The surface of the bacterial co-chaperonin GroES covered by this helical minibinder took in the target's N-terminal segment, the strands beside it and a turn between two further strands. It was a mixed surface, with aliphatic and aromatic side chains lying close to charged ones, and the binder met it with its first and fourth helices. The structures and outcomes described here are all computational predictions, and none was checked by experiment.

Target sequence: MFEKIKPLYDRVLVKRIEMDNQTPGGIIIPDAAKDKAQTGQVIAIGGGRVLSDGKVAPLQVKVGDLVYFGKYAGTEAGDDYIIIPESELLGTIQK

Starting binder sequence: SLEAIKILRKMSKDYFIDVSAIIKDPELQDLKQMLSDMANEIDKVENDKLEQWLTKQIKRVSRKNKKKDALYEQVIKDLKEMLEQYKVLAQ

Computed backbone of the complex, before any changes:
């Protein structure tokens, strides 16, 4: 449904993922962080931050990355999709 | 759908605000002003008129781009992407 949205600028389309106490990569998410942070997978990324000279600075995240972000970050885009500025991502989860 | 239009409208408004904020060059103040005007106008545009309204904004920006400025060109490209998403996803 909304997975086809192409974000612009520095925005990232993320699908929220429910996590237990442990991520697929073995990272343990403390219970306190579950109340304040959420995780998701990057579905699409914007073309990059437009600079004052018209050049585009690419985003640091990539499609497929696992990310975590604050409970109130971004804007709901339906069906557990969220559109988040890259600056509001708290980090990536790597294997 | 109405929910898709709501999301696209917010994405466009946020774009107008963000890009207008990065413009500091006195020679680009017309572009900054046009983007600020778009941010203030888009919530007043009815759903069935958003494509027409956006087409008009693309023409306005293109007319002011007499020197083929790189930021103007990027903004025009991004406005055209918005228009395509309205055509595809707003149905």
């Amino acid at each position: 449904m909304f997975e086809k949205i192409k974000p612009l600028y520095d925005r990232v389309l993320v699908k929220r993922i429910e996590m237990d106490n442990q991520t697929p990569g073995g990272i343990i998410i403390p219970d306190a962080a579950k109340d304040k942070a959420q995780t998701g997978q990057v579905i699409a990324i914007g073309g990059g931050r437009v600079l004052s000279d018209g050049k585009v600075a690419p985003l640091q995240v990539k499609v497929g990355d696992l990310v975590y972000f604050g409970k109130y970050a971004g804007t709901e885009a339906g069906d557990d999709y969220i559109i988040i500025p890259e600056s509001e991502l708290l980090g990536t989860i790597q294997k | 759908s109405l929910e898709a239009i709501k999301i696209l409208r917010k994405m466009s408004k946020d774009y107008f605000i963000d890009v207008s904020a990065i413009i500091k060059d006195p020679e680009l103040q017309d572009l900054k002003q046009m983007l600020s005007d778009m941010a203030n106008e888009i919530d007043k545009v009815e759903n069935d008129k958003l494509e027409q309204w956006l087409t008009k904004q693309i023409k306005r920006v293109s007319r002011k781009n007499k020197k083929k400025d790189a930021l103007y060109e990027q903004v025009i490209k991004d406005l055209k992407e918005m228009l395509e998403q309205y055509k595809v996803l707003a149905q």

## Candidate 1: I22K

The first substitution, I22K, put a lysine in place of the binder's Ile22, a helix 1 residue that rested against Val50 and Leu51 of the target. In the model, I22K seemed to diminish affinity. The lysine kept Val50 but lost Leu51, and further along the helix the salt bridge from binder Asp14 to target Arg11 disappeared. A flexible, charged side chain probably suited this nonpolar patch less well than a branched hydrocarbon. The starting design was retained.

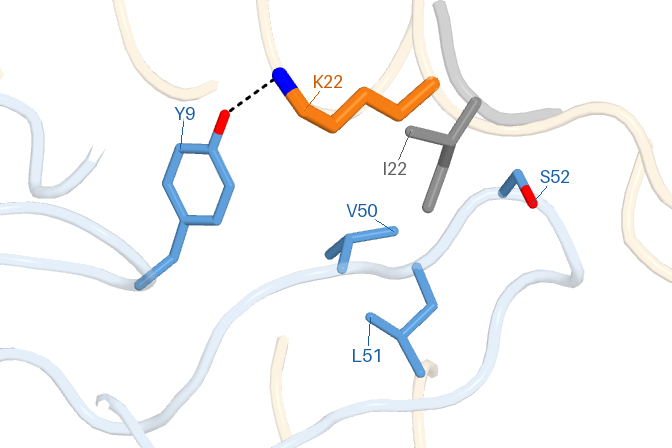
The I22K site with target Tyr9, Val50, Leu51 and Ser52, showing the old side chain in gray, the new one in orange and target residues in blue. In every panel, a dashed line is a polar contact in that particular model; the text counts only contacts that most of the models share.

## Candidate 2: Q74V

Gln74, in helix 4 of the binder, lay against the target's Val50 and Val56. For the Q74V variant, predicted binding deteriorated sharply. No reliable arrangement of the complex emerged, so there were no new contacts to explain the result. Valine would seem a natural partner for two other valines, but that match was not enough in this sequence, and the substitution was set aside.

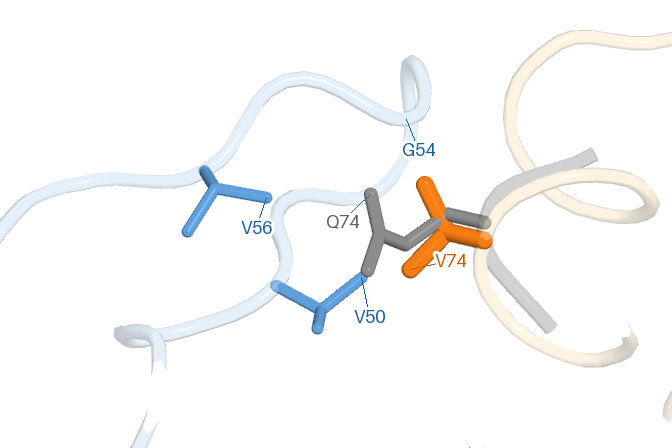
The Q74V site with target Val50, Gly54 and Val56.

## Candidate 3: R9M

R9M replaced the binder's Arg9, a helix 1 residue with no persistent contact with the target. What it did, basically, was leave computed binding as it was. The methionine also stayed clear of the target, which suggested that the charge here mattered little to recognition. The starting design remained the best design so far.

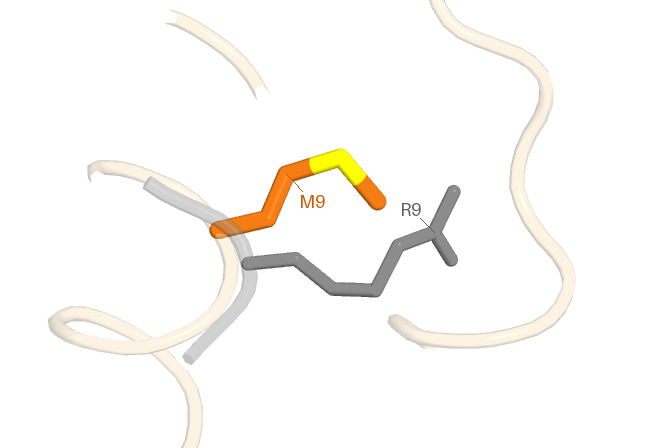
The R9M site, with no target residue near enough to be drawn.

## Candidate 4: A4L and D18E

Two substitutions, A4L and D18E, were made together in helix 1. The binder's Ala4 only grazed target Phe2, while its Asp18 leaned on Tyr9 and formed a salt bridge with Arg11, close to the like charge of the target's Asp10. The pair appeared to lower predicted affinity. Leu4 reached Met1 and Phe2, and Glu18 kept the salt bridge but left Tyr9. Binder Ile7 and Met11 also lost their contacts with target Ile5 and Pro7, respectively. This candidate alone could not show which substitution was responsible, and neither was kept.

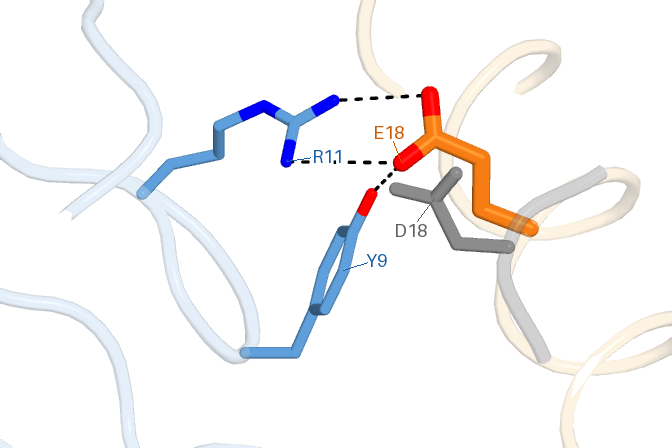
The D18E site with target Tyr9 and Arg11.

## Candidate 5: E81D

E81D shortened the binder's Glu81, which extended from helix 4 to lie on target Leu8. For this variant, modelled binding declined. The aspartate scarcely reached Leu8, and the salt bridge between binder Asp14 and target Arg11 was among the contacts lost elsewhere. Because the charge was unchanged, the likely cause was the missing methylene group, which gives glutamate more reach and more nonpolar surface. Glu81 stayed.

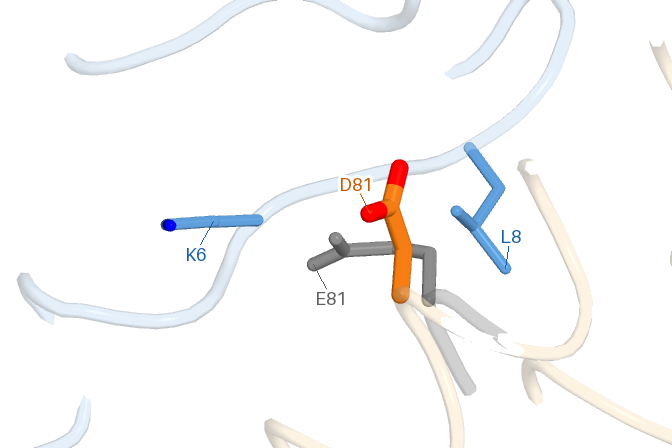
The E81D site with target Lys6 and Leu8.

## Candidate 6: D78V

Also in helix 4, the binder's Asp78 made only glancing contact with target Val50. The computed effect of D78V was to boost binding. The valine settled against Leu8, binder Val19 and Leu71 both gained contact with Val50, and binder Tyr15 met target Tyr9. A carboxylate is costly to strip of water between hydrophobic side chains, so exchanging it for a small hydrocarbon plausibly let the surfaces close together. This candidate became the best design so far.

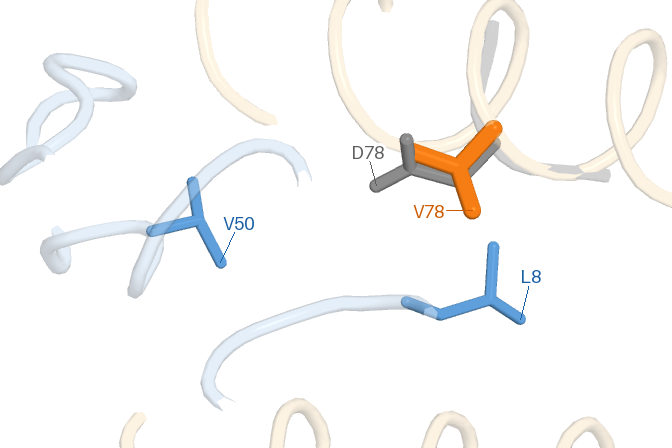
The D78V site with target Leu8 and Val50.

## Candidate 7: K10L and D14G

K10L and D14G removed two charges from helix 1. The binder's Lys10 was at this stage just brushing target Thr75, and its Asp14 was paired with Arg11. Together the substitutions seemed to diminish predicted affinity greatly. Leu10 was as marginal as the lysine had been, Gly14 hardly touched Arg11, and binder Val78 came away from Leu8. The lost salt bridge and glycine's tendency to loosen a helix were plausible causes, although neither substitution was examined alone. Both were dropped.

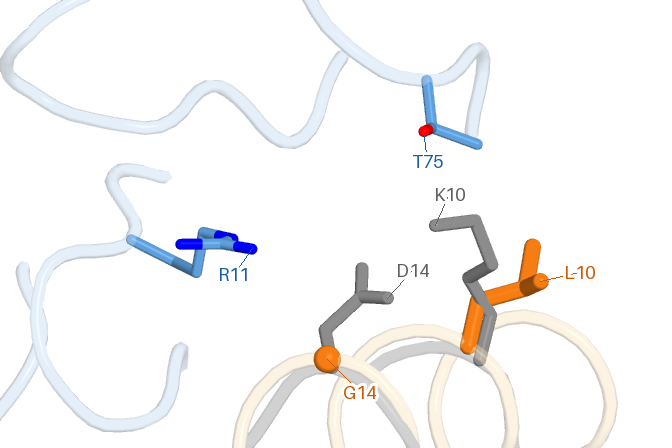
The K10L and D14G sites with target Arg11 and Thr75.

## Candidate 8: D18E

D18E was next made by itself on the D78V design, where binder Asp18 still touched Tyr9 and paired with Arg11 near Asp10. For the D18E variant, binding was predicted to deteriorate. The glutamate preserved the salt bridge and remained near Asp10, but it again lost Tyr9. Binder Val19 also left Val50, and Val78 left Leu8. The shorter acid apparently fitted better, since it could engage the arginine and the aromatic ring at once. Asp18 was retained, and D18E became the likelier culprit in candidate 4.

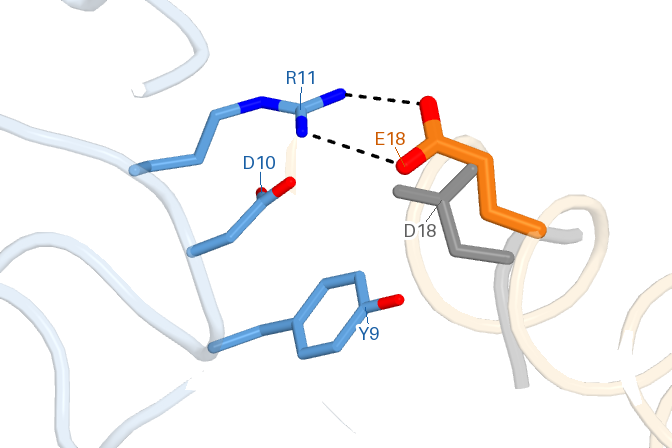
The D18E site with target Tyr9, Asp10 and Arg11.

## Candidate 9: Y15F

Y15F removed the hydroxyl from the binder's Tyr15, whose ring lay against target Tyr9 from helix 1. What it did in the model was strengthen binding. Phe15 kept that packing, and hydrogen bonds to Tyr9 appeared from binder Asp18 and, through backbone groups, at positions 14 and 15. Binder Met11 gained Arg11 while losing Ile5, and a few other contacts lapsed. Without a hydroxyl to accommodate, the ring may have allowed the helix to sit more snugly around Tyr9. Y15F joined D78V in the best design so far.

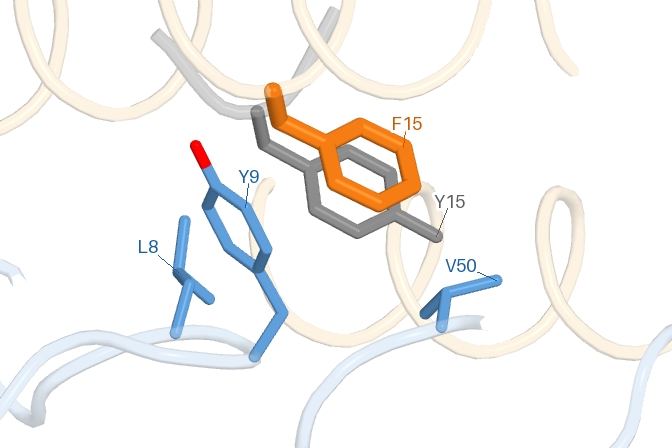
The Y15F site with target Leu8, Tyr9 and Val50.

## Candidate 10: S36I

S36I altered the binder's Ser36, which sat in helix 2 and had no regular partner on the target. It seemed to leave predicted affinity intact. The isoleucine found no partner either, so its extra hydrophobic surface presumably had nothing on the target to cover. It was not carried forward.

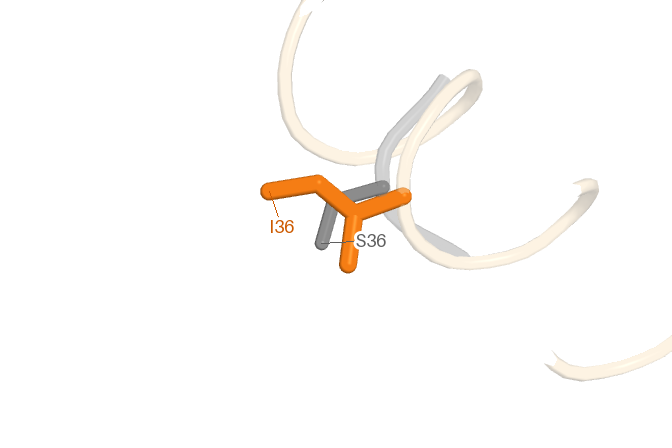
The S36I site, with no target residue within drawing range.

## Candidate 11: V19L

V19L enlarged the binder's Val19, a helix 1 residue that now only skimmed target Val50. For this variant, computed binding persisted essentially unchanged. The leucine did make fuller contact with Val50, and binder Ala4 met Phe2, but these additions brought no clear benefit. The position appeared to accept either aliphatic side chain, and Val19 was kept.

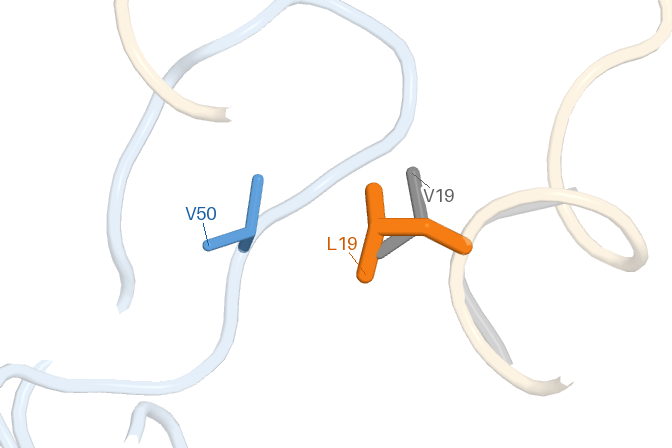
The V19L site with target Val50.

## Candidate 12: M11R

The binder's Met11, in helix 1, was nestled among the target's Pro7, Leu8, Arg11 and Ile83. What M11R did, basically, was reduce predicted binding severely. The variant could not be placed on the target with any certainty. Its arginine would have had to bring a charge into a largely nonpolar pocket, next to the target's own positive Arg11, and both features probably counted against it. The methionine stayed.

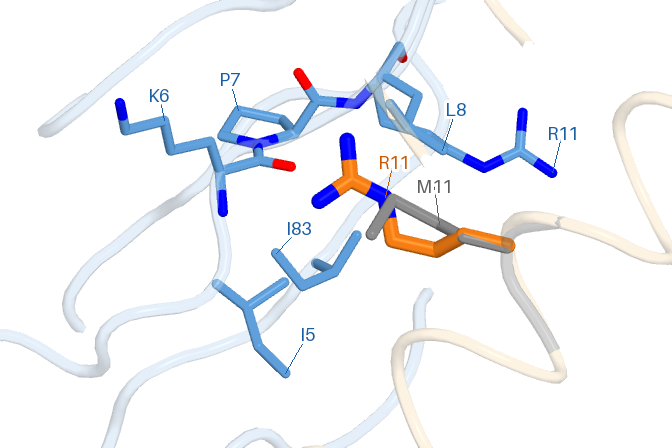
The M11R variant laid onto the earlier design's position, with target Ile5, Lys6, Pro7, Leu8, Arg11 and Ile83.

## Candidate 13: L28I

L28I exchanged one isomer for another at Leu28, a binder loop residue in faint contact with target Ser52. Affinity seemed much the same in the model. The isoleucine had no lasting contact with the target, suggesting that this fringe of the interface had contributed little. The best design so far was unchanged.

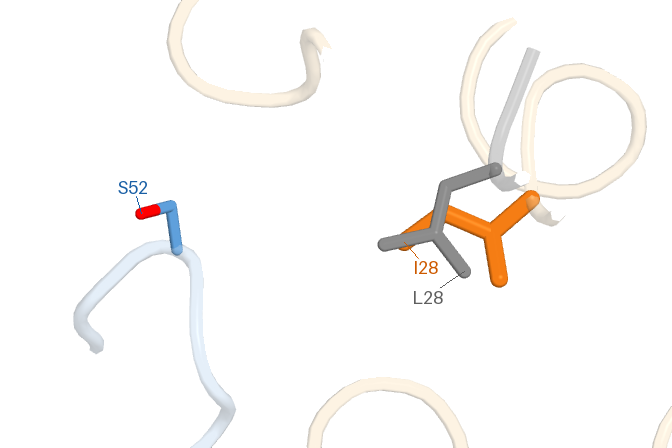
The L28I site with target Ser52.

## Candidate 14: A4L and Q74V

A4L and Q74V were combined on the design carrying D78V and Y15F. Here the binder's Ala4 touched target Ile5, and its Gln74 lay on Val50 and Val56. For the double variant, predicted binding improved. Leu4 spread over Met1, Phe2 and Ile5, while Val74 kept both target valines and added Gly54. Broader nonpolar packing at the two ends of the interface was a likely reason, though the gain could not be assigned to either substitution.

Each had appeared earlier in a candidate that fared worse, Q74V much worse. The intervening changes may have seated the helices differently, or Leu4 may have compensated for Val74. Both were carried forward in the new best design so far.

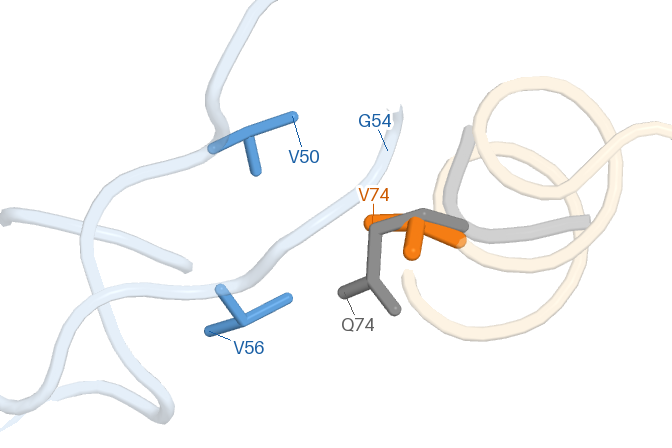
The Q74V site with target Val50, Gly54 and Val56.

## Candidate 15: L4V and I7M

L4V and I7M changed neighboring turns of helix 1, where binder Leu4 covered target Met1, Phe2 and Ile5, and Ile7 touched Phe2, Ile5 and Ala77. Their joint effect was to reduce computed binding. Val4 no longer reached Met1, and Met7 gave up Phe2 while extending to Thr75 and Ile83. Coverage of the target's N-terminus may have been worth more than the new contacts, but the two effects were not separated. Neither substitution was kept.

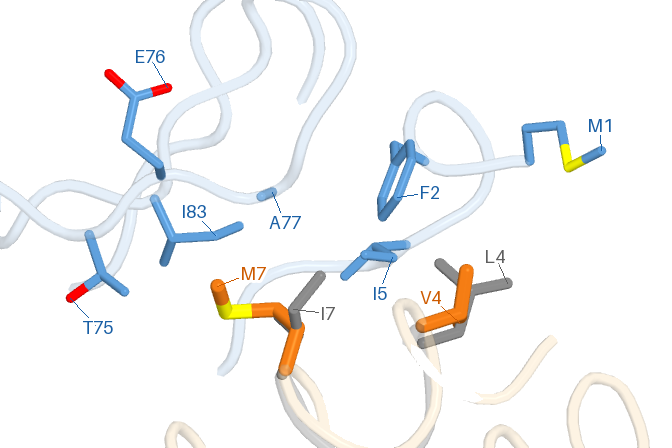
The L4V and I7M sites with target Met1, Phe2, Ile5, Thr75, Glu76, Ala77 and Ile83.

## Candidate 16: F15E and A70G

F15E replaced the binder ring that lay on target Tyr9, where a backbone hydrogen bond also formed, and A70G trimmed the helix 4 residue resting on target Gly54. The pair seemed to diminish predicted affinity drastically, and no trustworthy complex was obtained. A charged side chain in place of the ring could have disrupted the packing at Tyr9, and glycine could have weakened helix 4, but their shares were unknown. Both were discarded.

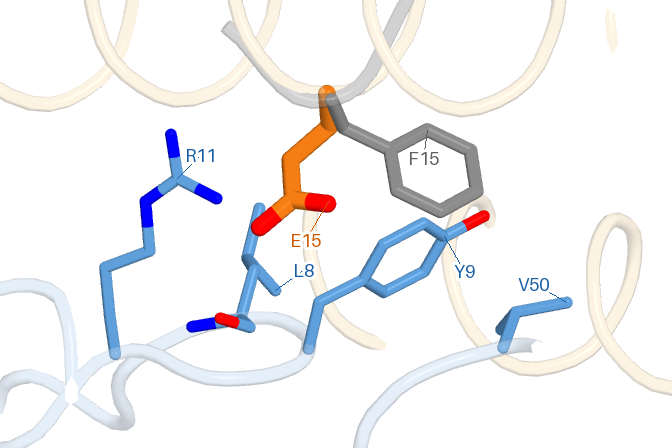
The F15E site with target Leu8, Tyr9, Arg11 and Val50.

## The resulting design

The best design overall was candidate 14, carrying A4L, Y15F, Q74V and D78V. It was predicted to bind far better than the starting design, and its interface was modelled with confidence.

Final binder sequence: SLELIKILRKMSKDFFIDVSAIIKDPELQDLKQMLSDMANEIDKVENDKLEQWLTKQIKRVSRKNKKKDALYEVVIKVLKEMLEQYKVLAQ

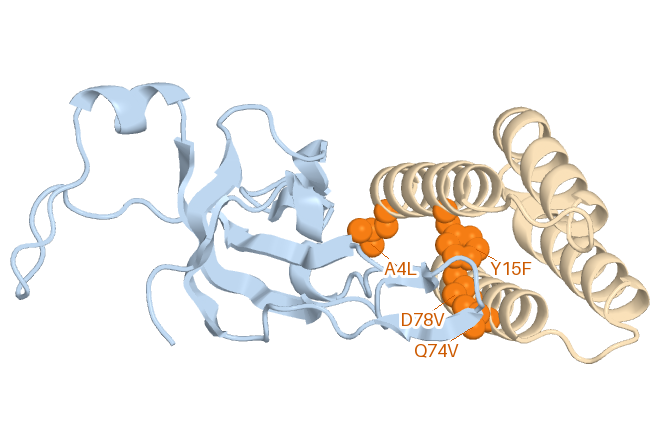
The whole final complex, with the target in pale blue, the binder in pale orange and the side chains that differ from the start as orange spheres.

## What the target asked of a binder

Along helix 1, the predictions favored nonpolar side chains around an acidic pair. Leu4 and Ile7 covered the target's Phe2 and Ile5, Met11 filled the pocket at Pro7, Leu8 and Ile83, and Ile22 lay by Leu51. Position 15 did best with phenylalanine against Tyr9. Asp14 and Asp18 paired with the target's Arg11, and the shorter acid was preferred at 18.

On helix 4, Ala70, Leu71 and Val74 covered the target's Val50 to Val56 turn, although Val74 was favored only in the company of other substitutions. Met82 met Leu8, and Gln85 hydrogen-bonded to the backbone of Lys6. Valine was preferred to aspartate at 78, and glutamate to aspartate at 81, though neither residue was a steady contact in the final model.

The predictions argued against a positive charge at binder positions 11 and 22, against longer acids at 18, and against the paired changes that stripped away Asp14 or Phe15 while introducing glycine into a helix. The substitutions tried at 9, 19, 28 and 36 made little difference. Overall, the predictions favored closely fitted hydrophobic packing, with negative charge placed where the target's Arg11 could meet it.